# Designing a minibinder for DNA polymerase III subunit chi

The target is the chi subunit of DNA polymerase III from Gammaproteobacteria.

Target sequence: MTHIDFYILSDDASTARWHFVCRLIDKVTRLGHRVLVTLDDPAEAEHLDELLWTFKPESFIPHTRLPSDTQEQVEITTDLHSEIPLHNHHNVLINLSRVVPTYFSRFERLSEVVIQQPEILKNTREHYSFYRERGYPIQHRNV

Starting binder: MSKDFIRYLIRLARFTNELVEEKRKNGRVPEEKFLILYTKFSKVGKKYGKTEELYEIIAEIYEYLIKN

Predicted structure:
């Protein structure tokens, strides 16, 4: 059963959210996990793609945007409904989309990253209700 | 050649251009940024089995930066 984590930042800045997402990806990949990141639009996917290259100058976290010819430890997608190509090795889903991906229950862990923006807070409440109504274990983490 | 390797080559080229422009502006090699570029070249080369090829390229870049 998928375990849900809500990472709650006190900051309202989108840049704080992006930087936290990069740090979370770095931590999870160092633990040996594979990561899928879900986003709403291609501009956000491009931003994260570039940020993973730059956020920690001495590091290199292999990552790709789906669809891809290669399997990288970190994959980024805006496709919230199709499981193709989801490799059976994905352990962690980081959802930054307004919609819970239909395939989320295939993952061992799902992480939501919350900043103090009204739209994000509204989506967070909707996602929380969705997971709670279905009996998923939920943890809140103030970061 | 994989699409991801090409993407990282493009990123390495962009970073190289930033160093070239900074040297042109300031008249000296930005040594700290060059070490970062070197590290990125090395890691990308290792990931995609192009260690020797990328070492040659970064060496030529350094020679260019010193000379020009």
């Amino acid at each position: 059963m998928t375990h849900i984590d809500f990472y709650i930042l006190s900051d309202d800045a989108s840049t704080a959210r992006w930087h936290f997402v990069c740090r979370l990806i770095d931590k999870v990949t160092r633990l040996g996990h594979r990561v899928l990141v879900t986003l709403d639009d291609p501009a956000e996917a491009e931003h994260l793609d570039e940020l993973l290259w730059t956020f920690k100058p001495e590091s290199f976290i292999p990552h790709t945007r789906l669809p891809s010819d290669t399997q990288e430890q970190v994959e980024i997608t805006t496709d919230l409904h199709s499981e193709i190509p989801l490799h059976n090795h994905h352990n962690v889903l980081i959802n930054l989309s307004r919609v819970v991906p239909t395939y989320f229950s295939r993952f061992e862990r799902l992480s939501e990253v919350v900043i103090q923006q009204p739209e994000i807070l509204k989506n967070t409440r909707e996602h929380y209700s969705f997971y709670r109504e279905r009996g998923y274990p939920i943890q809140h983490r103030n970061v | 050649m994989s699409k991801d390797f090409i993407r990282y080559l493009i990123r390495l080229a962009r970073f190289t251009n930033e160093l070239v422009e900074e040297k042109r502006k300031n008249g000296r090699v930005p040594e700290e940024k060059f070490l970062i570029l070197y590290t990125k070249f090395s890691k990308v080369g290792k990931k995609y089995g192009k260690t020797e090829e990328l070492y040659e390229i970064i060496a030529e870049i350094y020679e260019y930066l010193i000379k020009n």

All structures and binding outcomes here are computer predictions, not measurements.

## K3→R and L12→K

Tighter or looser binding after K3→R and L12→K? Looser, by prediction, so the starting binder remains the parent. Both mutations lie in the binder's first helix. Neither design can be placed reliably on the target, so there are no contacts to explain the loss.

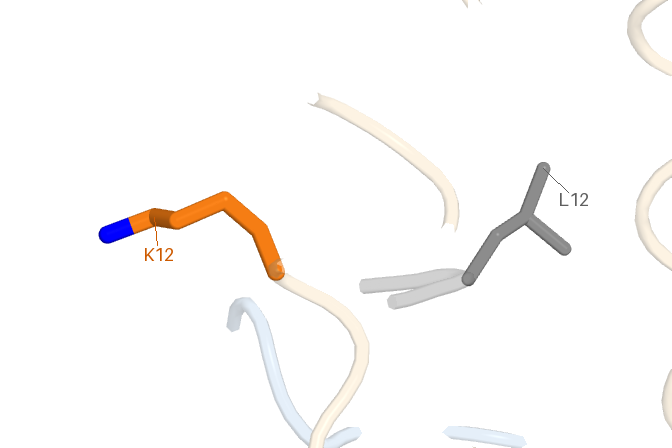
Binder mutation L12→K, with the parent overlaid on the new pose; in close-ups, old side chains are gray, new ones orange and any target residues blue. In every panel, a dashed line is a polar contact in that particular model; the description keeps to bonds found in a majority of the models.

## L12→E

What would you expect from L12→E alone? Expect weaker binding, probably. The binder again has no dependable placement, so the reason is unclear, and the parent keeps its leucine.

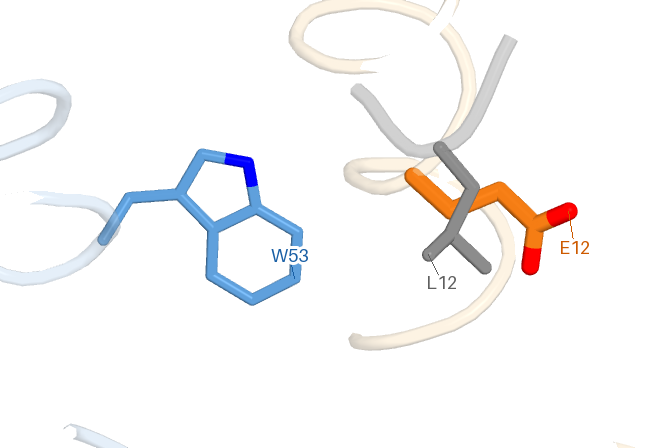
Binder mutation L12→E, with target W53.

## D4→N

Does D4→N favor or disfavor binding? It favors binding in the prediction, and this design becomes the parent. Where the old binder had no settled position, N4 in the first helix now hydrogen-bonds to the backbone of target H63 and to target E72, against which it also rests. Aspartate would probably repel that glutamate, whereas asparagine is about the same size, is uncharged and can donate hydrogen bonds.

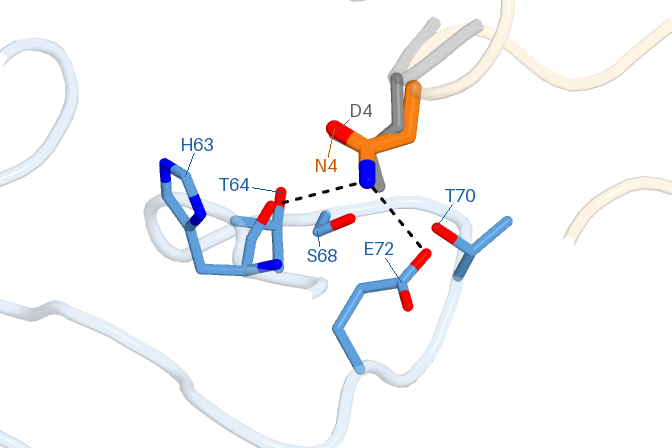
Binder mutation D4→N, with target H63, T64, S68, T70 and E72.

## V44→Q and K47→I

Do V44→Q and K47→I disrupt association with the target? Yes, predicted association is badly disrupted, and the parent stays. In the parent's second helix, V44 sits against target W53 and F60, while K47 lies along target F60 and P62 and forms a salt bridge with E72. The mutant has no reliable pose. A polar amide may suit the aromatic rings poorly, and isoleucine cannot pair with a glutamate, but we cannot separate the two effects.

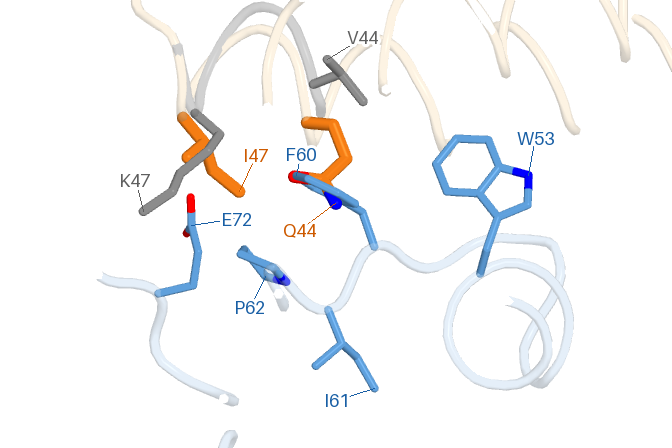
Binder mutations V44→Q and K47→I on the parent's pose, with target W53, F60, P62 and E72.

## N4→I and F15→L

What's the verdict on N4→I with F15→L? Favorable: much stronger predicted binding, and a new parent. Binder position 4 gives up its hydrogen bonds, and isoleucine only grazes target H63, T64, T70 and E72. Further along the first helix, F15 had no lasting contact, but L15 settles against target W53. Binder Y48 also gains contact with target F60, while binder K40 stops packing against target P57.

Leucine may fit beside the tryptophan better than a rigid phenyl ring does, though the gain belongs to the pair of mutations.

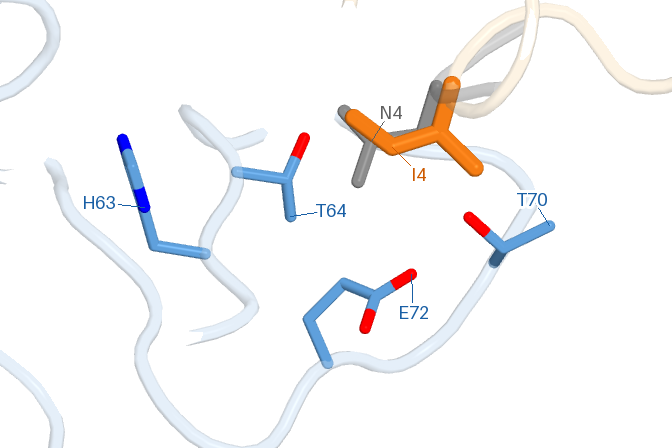
Binder mutation N4→I, with target H63, T64, T70 and E72.

## I36→H, V44→I and K47→F

Are I36→H, V44→I and K47→F a help, a hindrance or neither? A predicted hindrance, so none is kept. These second-helix positions retain their packing partners on the target: P57 and E58 for position 36, W53 and F60 for 44, and F60 and P62 for 47. Binder I4 and K40 even add packing against target E72 and P57, respectively. But phenylalanine loses the lysine's salt bridge to target E72, a plausible cost, although the other mutations may contribute.

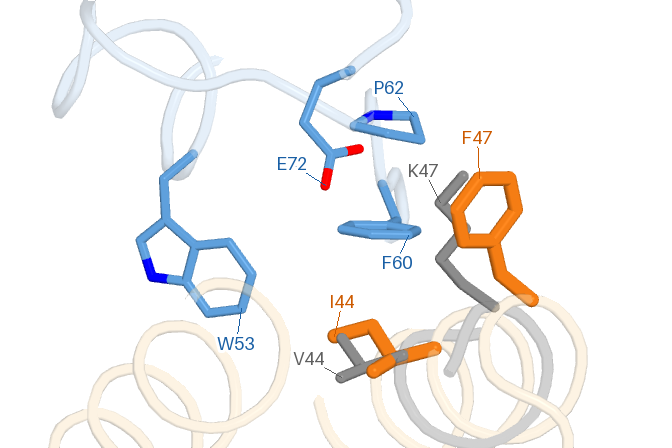
Binder mutations K47→F and V44→I, with target W53, F60, P62 and E72.

## R28→Y, K43→E and K47→H

Tighter or looser after R28→Y, K43→E and K47→H? Tighter, as modelled, and all three pass into the new parent. Binder position 43 still lies against target F60, but its hydrogen bond moves from the backbone of target E58 to that of F60. Binder H47 keeps the packing against target F60 and P62 and replaces the salt bridge to E72 with a hydrogen bond. Position 28, in a binder loop, makes no stable contact before or after.

Elsewhere, binder K40 trades a backbone hydrogen bond to target P57 for packing, and binder Y48 leaves target F60. Histidine may suit its site by offering both a ring and a polar partner for E72, but its share of the gain is not isolated.

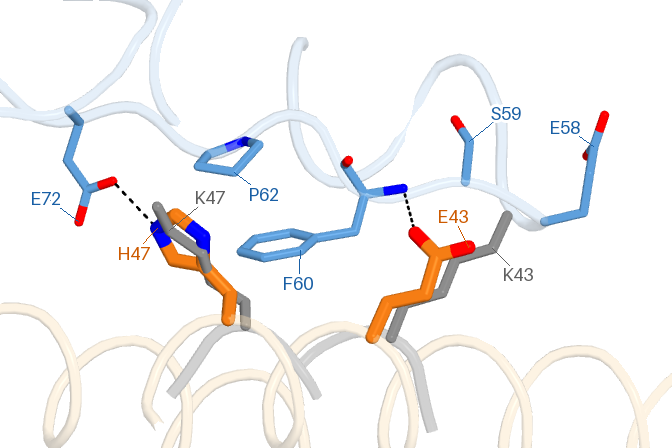
Binder mutations K47→H and K43→E, with target E58, S59, F60, P62 and E72.

## I4→N, K25→R and Y55→E

What would you expect from I4→N, K25→R and Y55→E together? Expect roughly unchanged binding, which leaves the parent in place. Binder I4 rested on target T64, whereas N4 hydrogen-bonds to target T64, E72 and the H63 backbone. Binder R11 also gains a hydrogen bond to target H63, while binder positions 25 and 55 stay out of the interface. Extra hydrogen bonds may bring little here because polar groups must give up bonds to water to make them.

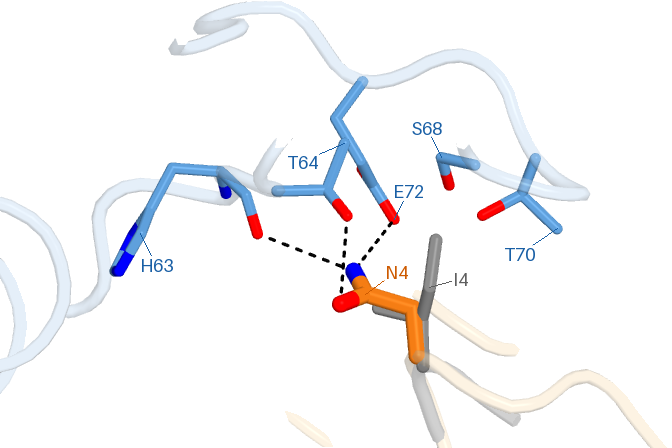
Binder mutation I4→N, with target H63, T64, S68, T70 and E72.

## F5→A

Does F5→A favor or disfavor binding? It strongly disfavors predicted binding and is dropped. Neither side chain at this first-helix position holds a contact with the target, yet the interface shifts. Binder I4 leaves target T64, and binder E43 loses its bond to the target F60 backbone. New contacts, from binder R7 and R11 to target H63 and from binder T39 to target E58, do not compensate. Perhaps the large ring supports the binder's own fold and so positions its neighbors.

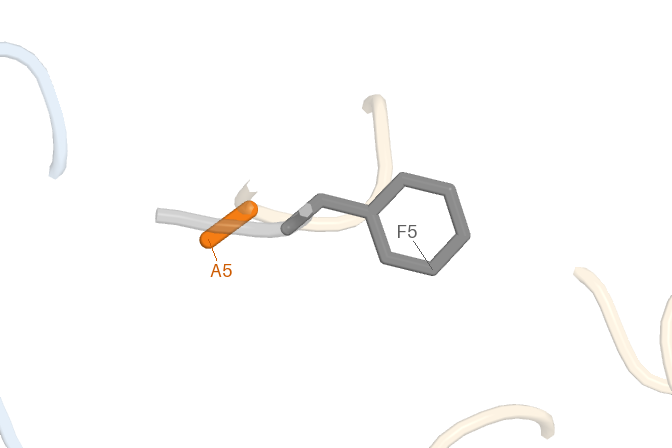
The binder's side chains for F5→A.

## F34→Y

Does F34→Y disrupt association? No, computed association is essentially unaffected, and the parent is retained. This second-helix position engages the target with neither ring, and the added hydroxyl appears to be tolerated.

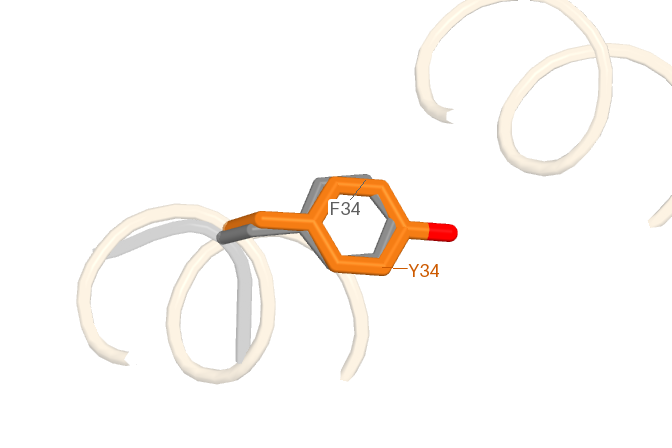
The binder's side chains for F34→Y.

## T51→E

What's the verdict on T51→E? Indifferent: no real change in predicted binding, so T51 stays. Here in the binder's third helix, neither residue keeps in touch with the target, which may be why the added charge matters so little.

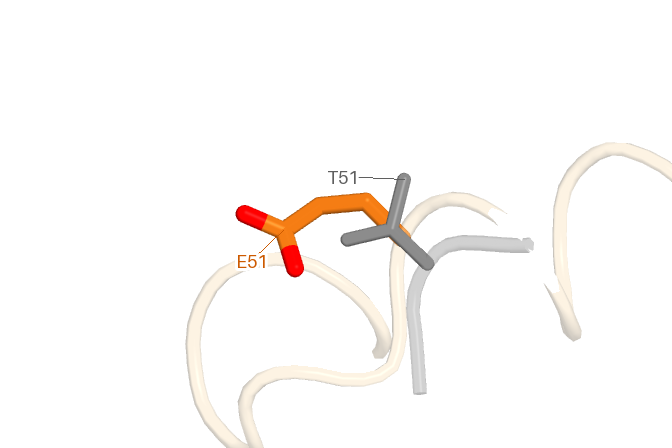
The binder's side chains for T51→E.

## F5→A, K46→E and Y55→E

Would you call F5→A, K46→E and Y55→E a help, a hindrance or neither? A large hindrance, by prediction, and the parent stands. None of these positions has a persistent target contact before or after. Binder I4 again loses target T64, while binder R7 picks up target H63, T64 and E72. Since F5→A alone produces a large loss, it could account for this one without the glutamates.

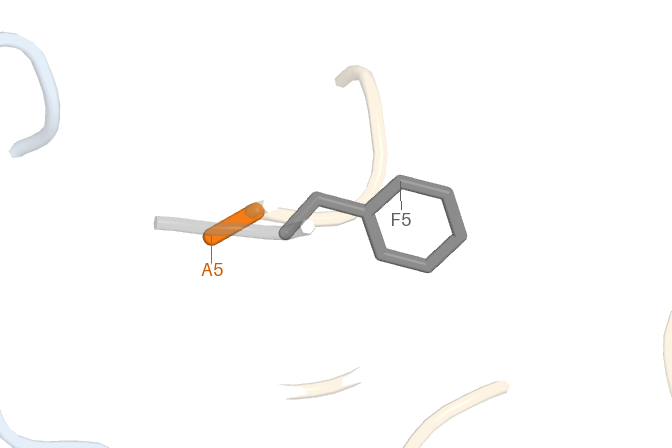
Binder mutation F5→A in the combined design.

## K40→Y

Tighter or looser after K40→Y? Far looser, as computed, so the lysine stays. From the second helix, binder K40 hydrogen-bonds to the backbone of target W53 and S59 and lies against W53 and P57. With tyrosine, the binder can no longer be placed with confidence. Lysine's slender chain and hydrogen-donating tip probably reach backbone oxygens in a space that a bulky ring fits poorly.

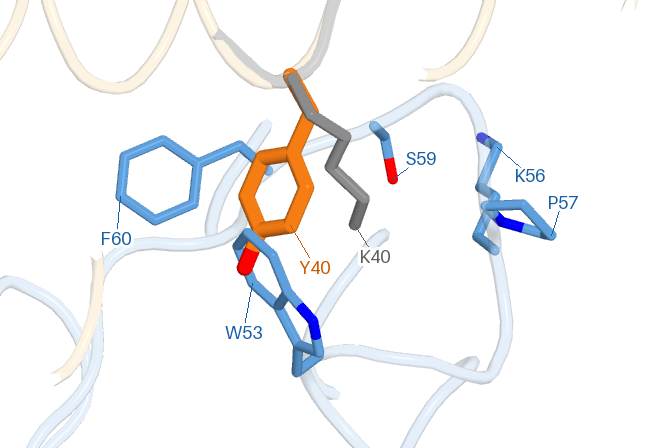
Binder mutation K40→Y on the parent's pose, with target W53, K56, P57, S59 and F60.

## L12→A and E43→K

What would you expect from L12→A with E43→K? Expect much weaker binding, likely; neither is kept. Binder L12 leans on target W53, a contact the shorter alanine loses. K43 still touches target F60, but its hydrogen bond returns to the target E58 backbone. Binder Y8 also loses its packing and hydrogen bonding with target H63.

Binder R14, I36 and K40 gain contacts with target E50, E58 and K56, respectively, without making up the loss. The first helix may be less well seated, though either mutation could be responsible.

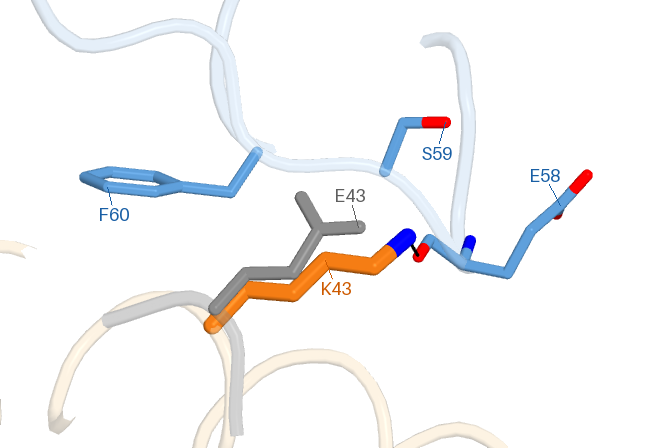
Binder mutation E43→K, with target E58, S59 and F60.

## I4→N, L12→A and E43→K

Do I4→N, L12→A and E43→K together favor or disfavor binding? They disfavor it in the prediction, and the parent is unchanged. Binder positions 12 and 43 change contacts as in the previous design. N4 exchanges packing against target T64 for hydrogen bonds to T64, E72 and the H63 backbone, and binder K40 bonds to the target P57 backbone.

The loss is smaller than in the previous design, which differs only at position 4, and binder Y8 keeps its hold on target H63. Asparagine may therefore steady this end of the helix when other contacts are weakened.

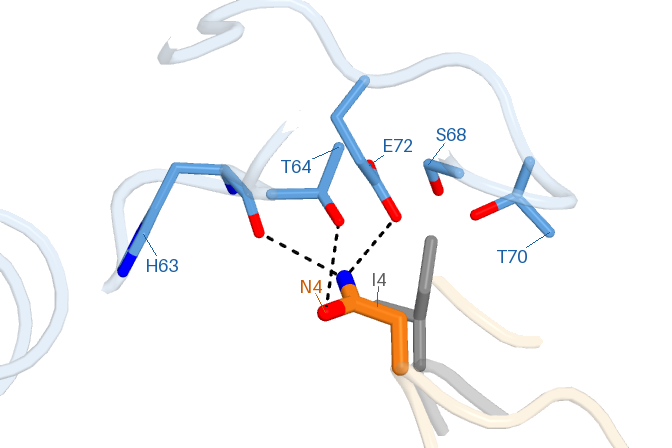
Binder mutation I4→N in the combined design, with target H63, T64, S68, T70 and E72.

## R11→M, K40→G and E43→D

Do R11→M, K40→G and E43→D disrupt association? Yes, modelled association is severely disrupted, and the design, which has no trustworthy pose, is set aside. In the parent, R11 forms salt bridges with target D49 and E50, bonds to the D49 backbone and rests on W53. Methionine lacks that charge, glycine removes the whole side chain of binder K40, and aspartate may be too short to reach the target F60 backbone. Any of these could contribute.

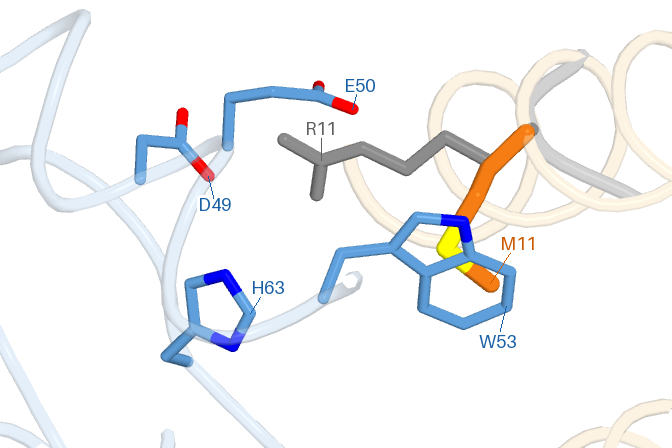
Binder mutation R11→M on the parent's pose, with target D49, E50, W53 and H63.

## What does this target want from a binder?

The best design carries D4→I (by way of asparagine), F15→L, R28→Y, K43→E and K47→H. It is predicted to bind far better than the start, with a confidently modelled interface.

Final binder: MSKIFIRYLIRLARLTNELVEEKRKNGYVPEEKFLILYTKFSEVGKHYGKTEELYEIIAEIYEYLIKN

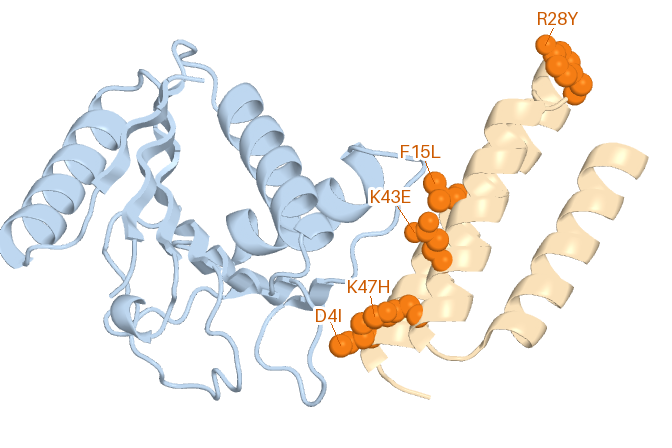
The final complex, with the target pale blue, the binder pale orange and side chains that differ from the start as orange spheres.

The predictions favor a nonpolar cover for target W53 and F60, built from two binder helices. Aliphatic L12 and L15 meet W53, while V44 and aromatic Y8 touch both rings. At the edges, binder I36 rests on target P57 and binder I4 on target T64, and an uncharged asparagine also appears acceptable at position 4.

Around that patch, they favor well-placed polar groups. The binder's positive R11 pairs with target D49 and E50, its flexible K40 and its E43 reach the target backbone, its Y8 bonds to target H63, and its H47 and Y48 bond to target E72.

Single mutations argue against aspartate at binder position 4, glutamate at 12, tyrosine at 40 and alanine in place of F5, even though F5 has no regular contact with the target. Less certainly, because the mutations came in combination, the predictions disfavor shrinking L12, making V44 polar, replacing R11 or E43, or leaving position 47 with no polar group for target E72.